# Designing a nanobody against RelB

Our target is the addiction module antitoxin RelB from Geomonas.

Target sequence: MGLLDQLRETARSQHDAVGLPAWLVEDILALCAAPSLTEGRTELLGLLLRQVEEFDSYAGAGCFGDSVSAATIEGTLNRLRGH

Starting nanobody, our binder, numbered sequentially: QVQLQESGGGLVQAGGSLRLSCAASGTDRPINIGGWYRQAPGKERELVASIFSVGRTKYADSVKGRFTISRDNAKNTVYLQMNSLKPEDTAVYYCAVRLVRATRDTPLEPYWGQGTQVTVSS

The two are predicted to dock like this:
């Protein structure tokens, strides 16, 4: 399974499993459909995938301190988009 | 009703080993994130190790190389293997888990164990 396919599947799964926000899922799916933003960006896409895998809806609320917040994921998306 | 069943604590001499277990029962919901915290007398609770649904693990610097967190998804259980134990590892160890939600309306707050004492004597 390619990295973009993994991103799409994981974003949808984490929405259902642990409440990854719908707007982030939509933005990730849109990114995956834009070759101009993803071509040649394997390291950054890999980081995005790891962050989505480690998402925790309570990350900013003193839960598992080494989990990933929605804000962190959005930051990586913005790097891929060029702002 | 979701319950976390912790076991494996106790008294051990320095250099020894213990294995902590934390099983989520009373639910079909899989563990998404599992972890162990510890709290020594007079100190704040600290995160010791975490394991994510994909199997990736993270550790506090003080335990790297000595402790190993693992999971058994079939048993819905998280383990902490503690080797080369030191007196400074003495603490109450708490299991914490976040479960996969059953429905979109399921609360996502973490579940905490009641704690198990680990005492390492010199």
């Amino acid at each position: 399974m390619g990295l973009l396919d993994q991103l799409r599947e994981t974003a949808r799964s984490q929405h259902d499993a642990v409440g990854l926000p719908a707007w982030l899922v939509e933005d990730i799916l849109a990114l995956c459909a834009a070759p101009s933003l993803t071509e040649g960006r394997t390291e950054l896409l890999g980081l995005l995938l790891r962050q989505v895998e480690e998402f925790d809806s309570y990350a900013g609320a003193g839960c598992f301190g080494d989990s990933v917040s929605a804000a962190t994921i959005e930051g990586t998306l913005n790097r891929l988009r060029g702002h | 009703q979701v319950q976390l069943q912790e076991s494996g604590g106790g008294l051990v001499q320095a250099g020894g080993s213990l294995r902590l277990s934390c099983a989520a029962s009373g639910t079909d919901r899989p563990i998404n994130i599992g972890g162990w915290y510890r709290q020594a007398p007079g100190k704040e609770r600290e995160l010791v190790a975490s394991i994510f649904s994909v199997g990736r693990t993270k550790y506090a610097d003080s335990v790297k190389g000595r402790f190993t967190i693992s999971r058994d998804n079939a048993k819905n259980t998280v383990y902490l293997q503690m080797n080369s134990l030191k007196p400074e590892d003495t603490a109450v160890y708490y299991c914490a888990v976040r479960l996969v939600r059953a429905t979109r309306d399921t609360p996502l707050e973490p579940y905490w164990g009641q704690g198990t004492q680990v005492t390492v004597s010199s």

Every structure and outcome here is a computed prediction, and none has been confirmed by experiment.

## Variant 1

Given Phe52 to Trp and Arg98 to Tyr in the binder, we expect binding to fall far short of the starting design. Phe52 in CDR2 rests against the target's Glu54, Asp66 and Ser67, while Arg98 in CDR3 forms a salt bridge with its Asp56. We enlarge one ring and remove a charge, and the model can no longer place the binder reliably. Either change could be responsible, and neither stays.

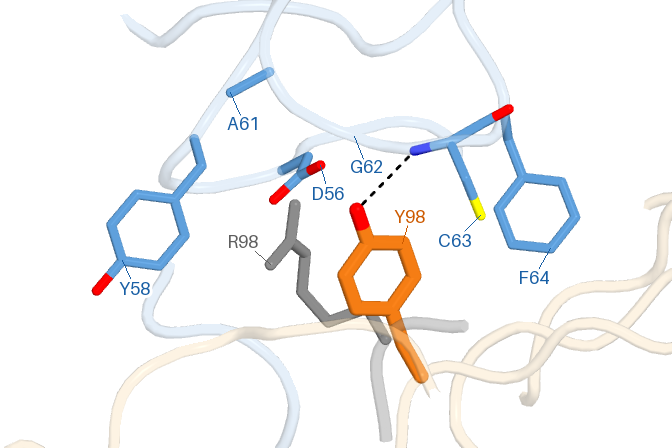
Arg98 to Tyr near the target's Asp56, Tyr58 and Phe64, with the old side chain gray, the new one orange and target residues blue. These views use one predicted model apiece and draw its polar contacts as dashes; only those that persist from model to model count as bonds in the text.

## Variant 2

Once we combine Phe52 to His, Arg98 to Tyr and Arg101 to Tyr, predicted binding drops sharply. Beyond the two sites we just met, this removes a CDR3 arginine that hydrogen-bonds to the backbone of the target's His15 and Asp16. No dependable pose emerges, and we cannot divide the blame.

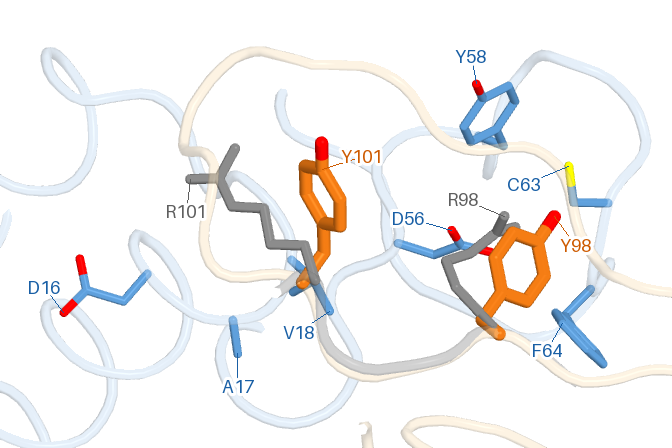
Arg98 to Tyr and Arg101 to Tyr, overlaid on the earlier pose, near the target's Asp16, Ala17, Asp56 and Tyr58.

## Variant 3

Phe52 to Tyr, alone, brings a predicted loss of affinity. We add just a hydroxyl, yet the binder's placement becomes uncertain. Perhaps the spot beside the target's Glu54 and Asp66 suits phenylalanine's particular size and nonpolar edge.

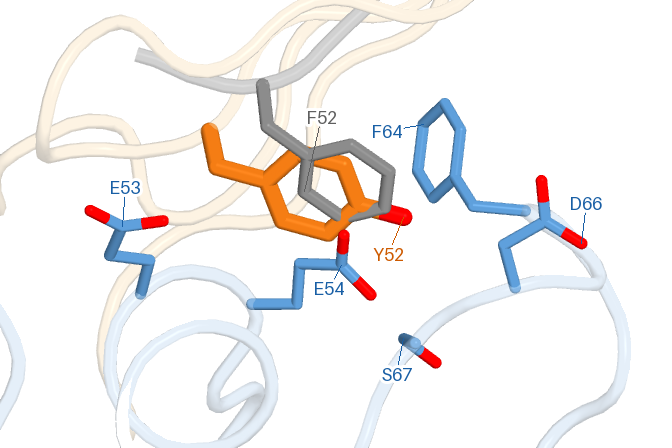
Phe52 to Tyr near the target's Glu54, Asp66 and Ser67.

## Variant 4

Here's the takeaway for Ile33 to Ala: predicted binding deteriorates. This CDR1 isoleucine lies against the target's Asp56 and Phe64. Alanine probably leaves that packing unfilled, though the model offers no trustworthy pose to check. We still hold the starting design.

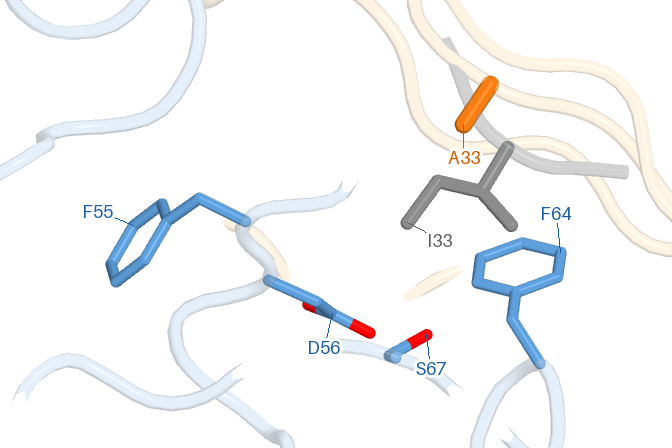
Ile33 to Ala near the target's Asp56 and Phe64.

## Variant 5

Tyr59 to His is expected to raise affinity. Neither side chain at this CDR2 position makes steady contact with the target. Elsewhere, the binder's Trp112 picks up the target's Cys63, while its Glu109 stops packing against the target's Tyr58. These contacts don't readily explain the gain, but this becomes the best design so far.

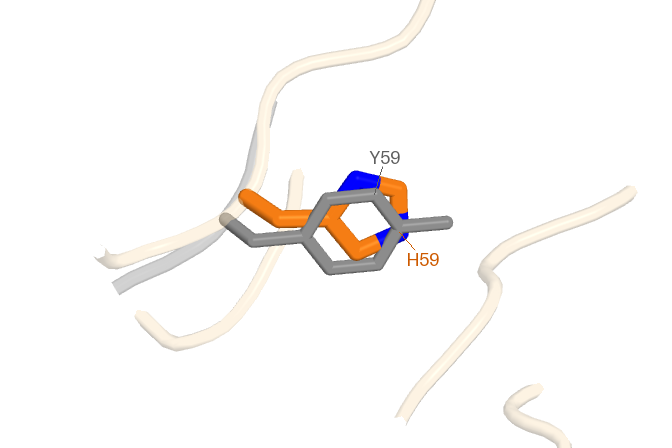
Tyr59 to His, with no target residue close enough to draw.

## Variant 6

Ile33 to Ala with Phe52 to Thr is predicted to be strongly affinity-lowering against the best design so far. We shrink both the side chain on the target's Phe64 and the ring beside its Glu54, and no convincing complex remains. Lost packing is a plausible cause, since Ala33 was already costly alone.

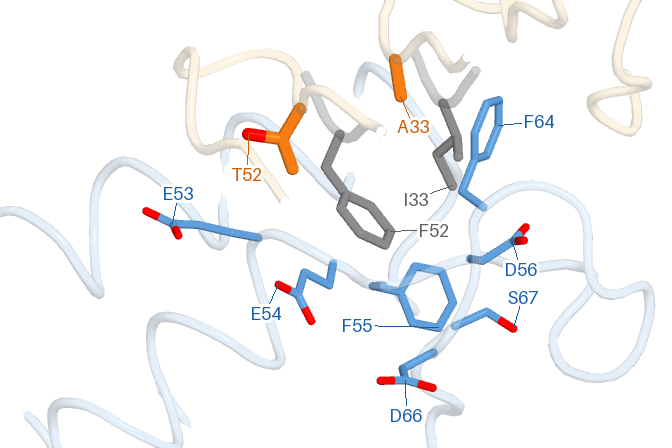
Phe52 to Thr and Ile33 to Ala near the target's Glu54, Asp56, Phe64 and Asp66.

## Variant 7

Given Ile33 to Leu, Gly34 to Ser and Lys58 to Leu, we expect binding well below the best design so far. The CDR1 changes alter the surface facing the target's Phe64. In CDR2, leucine cannot replace lysine's salt bridge to the target's Glu54 or its hydrogen bond to the Asp66 backbone. With the pose unresolved, all three remain suspects.

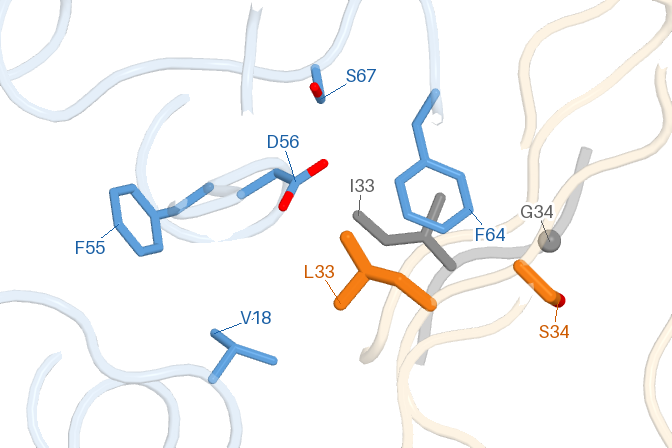
Ile33 to Leu and Gly34 to Ser near the target's Val18, Asp56 and Phe64.

## Variant 8

With Ser50 to Asp and Phe52 to Leu, binding is expected to decrease steeply. The binder's Ser50 hydrogen-bonds to the target's Asp66, so an aspartate could set two negative charges side by side. We also lose the aromatic ring at 52. Both explanations are inferences, as the model settles on no clear pose.

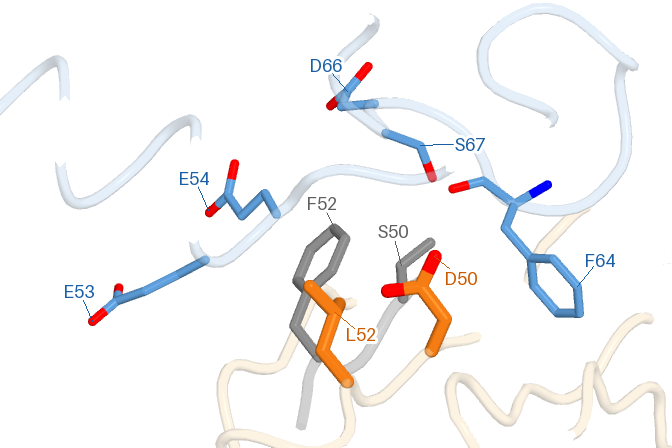
Phe52 to Leu and Ser50 to Asp near the target's Glu54, Phe64 and Asp66.

## Variant 9

Ile33 to Phe, Ser50 to Leu and Val97 to Asp together give a large predicted loss. We add bulk beside the target's Phe64, remove the hydroxyl that bonds to its Asp66, and put a charge at a probably buried CDR3 position that only grazes the target. Any of these might explain the uncertain docking. We stay with variant 5.

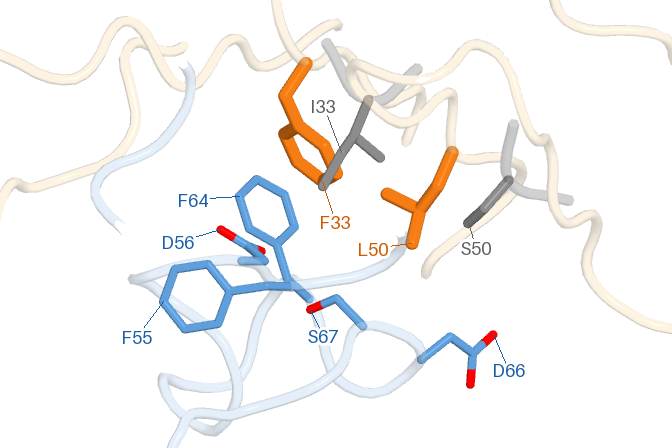
Ile33 to Phe and Ser50 to Leu near the target's Asp56, Phe64 and Asp66.

## Variant 10

For Pro110 to Leu, the message is that predicted binding improves. Proline in CDR3 touches the target's Cys63, and leucine reaches both Cys63 and Phe64. A longer nonpolar side chain seems to suit this hydrophobic loop, even as the binder's Arg98 and Trp112 give up contacts there. We carry Leu110 forward.

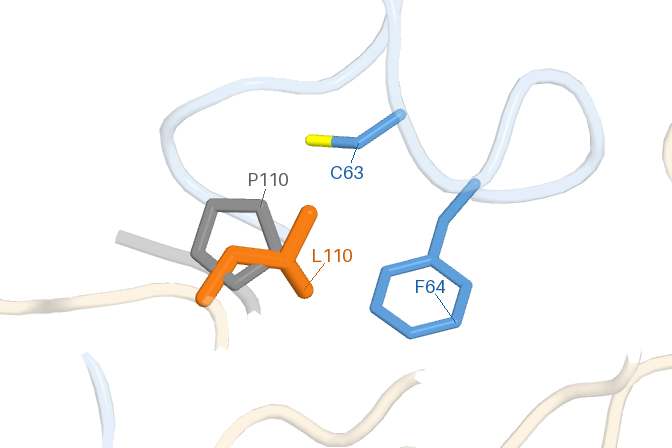
Pro110 to Leu beside the target's Cys63 and Phe64.

## Variant 11

Val100 to Thr is expected to leave affinity about the same. These similarly shaped side chains both sit against the target's Ala17, so this CDR3 site appears to tolerate a hydroxyl. Variant 10 remains the best design so far.

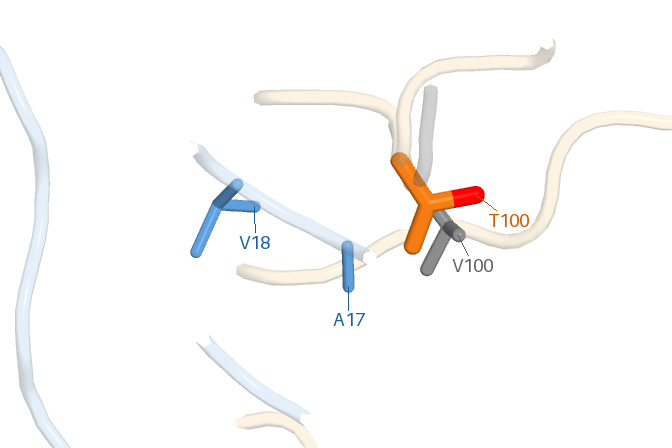
Val100 to Thr beside the target's Ala17 and Val18.

## Variant 12

Gly35 to Met, Ser53 to Arg and Val54 to Phe come out as affinity-enhancing in the prediction. In CDR2, Ser53 hardly reaches the target, whereas arginine hydrogen-bonds to its Ser13 and Gln14. Phe54 keeps valine's contact with the target's Glu53 and adds Thr10 and Gln14. Met35 in CDR1 only brushes the target's Cys63 and Phe64. The wider grip on the target's helix plausibly helps, but no change is isolated, and we keep all three.

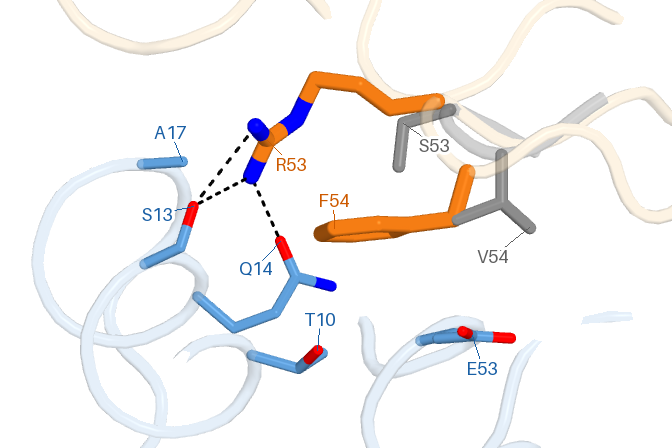
Val54 to Phe and Ser53 to Arg near the target's Thr10, Ser13, Gln14 and Glu53.

## Variant 13

Given Arg98 to Val and Val100 to Thr, we expect to surpass the best design so far. The salt bridge to the target's Asp56 goes, Val98 settles against its Tyr58, and the pose shifts. The binder's Asn32 now hydrogen-bonds to the target's Ser57, while Ile33 and Met35 meet its Ala61.

Thr100 still touches the target's Ala17 and was neutral earlier, which points toward Val98, although we never see that change alone. A compact side chain may allow the new fit. Both changes go forward.

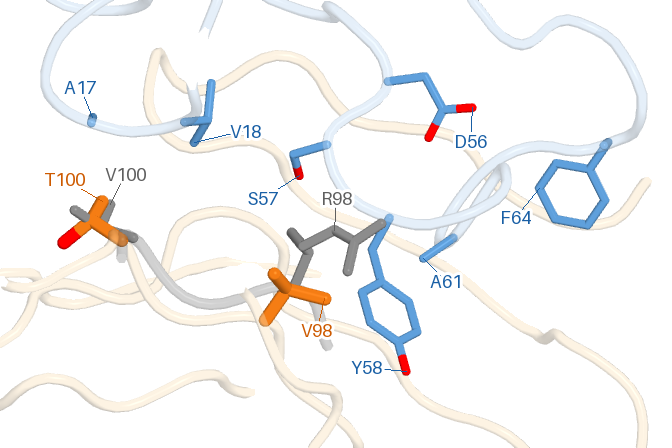
Arg98 to Val and Val100 to Thr near the target's Ala17, Asp56 and Tyr58.

## Variant 14

Once we change Ser50 to Arg, predicted binding falls far below the best design so far. In the shifted pose, serine nestles against the target's Gly62 and hydrogen-bonds to its backbone. Arginine instead forms a salt bridge with the target's Asp56, and the CDR1 contacts with its Ser57 and Ala61 disappear. The new charge pair apparently cannot repay the disturbed fit.

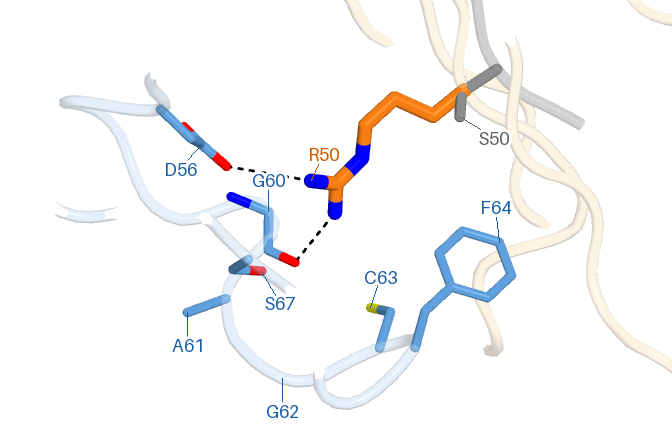
Ser50 to Arg near the target's Asp56, Ala61 and Gly62.

## Variant 15

Met35 to Gly, Phe54 to Arg and Thr100 to Leu bring a heavy predicted loss. Glycine gives up methionine's packing on the target's Ala61 and Gly62. Arg54 gains a salt bridge to the target's Glu53 but leaves Thr10 and Gln14, and Leu100 merely skims its Ala17 and Val18. The pose moves again, and we cannot single out a cause.

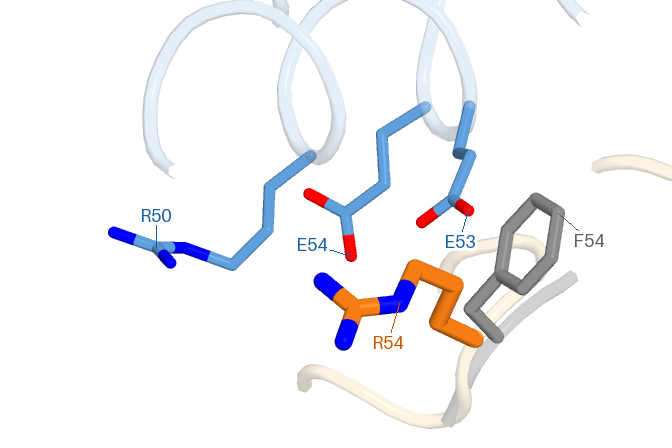
Phe54 to Arg, with the old binder overlaid on the new pose, near the target's Arg50, Glu53 and Glu54.

## Variant 16

The verdict on Met35 to Pro is that predicted binding deteriorates badly. Proline still touches the target's Gly62 but misses Ala61, and the binder's Phe52 loses Gly62. Methionine's reach probably matters, and proline may also distort the binder's strand.

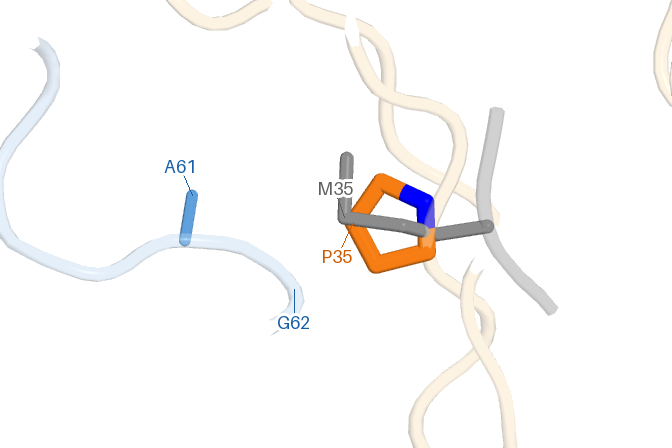
Met35 to Pro beside the target's Ala61 and Gly62.

## Variant 17

Arg101 to His is expected to lower affinity. The backbone hydrogen bond with the target's Ala17 survives, and histidine adds packing on its Val18. But arginine's hydrogen bonds to the backbone of the target's His15 and Asp16 vanish, probably because histidine is too short to supply them.

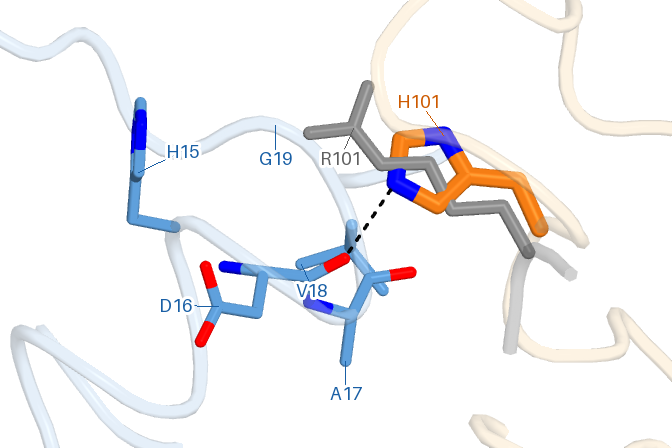
Arg101 to His near the target's His15, Asp16, Ala17 and Val18.

## What this target wants

Our best design overall is variant 13, predicted to bind far better than the start, with a confidently modelled interface. It carries Met35, Arg53, Phe54, His59, Val98, Thr100 and Leu110.

Final sequence: QVQLQESGGGLVQAGGSLRLSCAASGTDRPINIGMWYRQAPGKERELVASIFRFGRTKHADSVKGRFTISRDNAKNTVYLQMNSLKPEDTAVYYCAVVLTRATRDTPLELYWGQGTQVTVSS

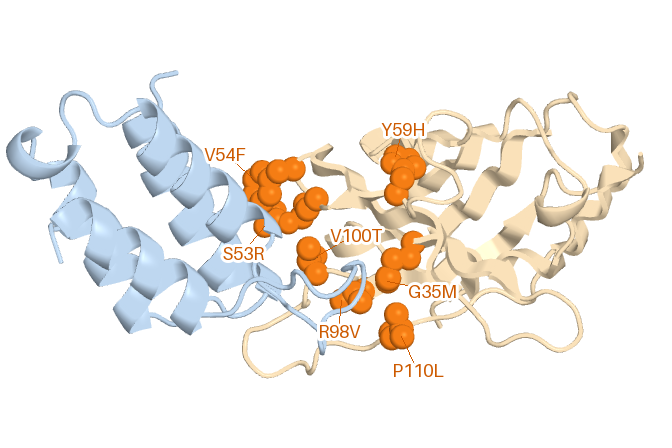
The final complex, with the target pale blue, the binder pale orange and the side chains that differ from the start as orange spheres.

Along the target's loop from Ser57 to Phe64, the predictions favor close, mostly nonpolar packing. The binder's Ile33 and Met35 meet Ala61, its framework Leu47 covers Gly62 through Phe64, and its Val98 and Leu110 now both rest on Tyr58. Binder position 50 suits a small serine that bonds to the loop's backbone.

On the target's stretch from Thr10 to Val18, they favor long hydrogen-bond donors at binder positions 53 and 101, a ring at 54, and valine or threonine at 100. Around the target's Glu54, the favored design keeps Phe52 for packing, with Arg56 and Lys58 supplying positive charge. The binder's His59 is favored too, for reasons the contacts leave open.

The predictions argue against replacing the binder's Phe52, trimming Ile33 to alanine, putting proline at 35 or swapping Arg101 for histidine. They also caution against judging a design by its salt bridges: predicted binding falls with one gained at position 50 and rises with one lost at 98, which suggests that the fit of the whole surface matters more.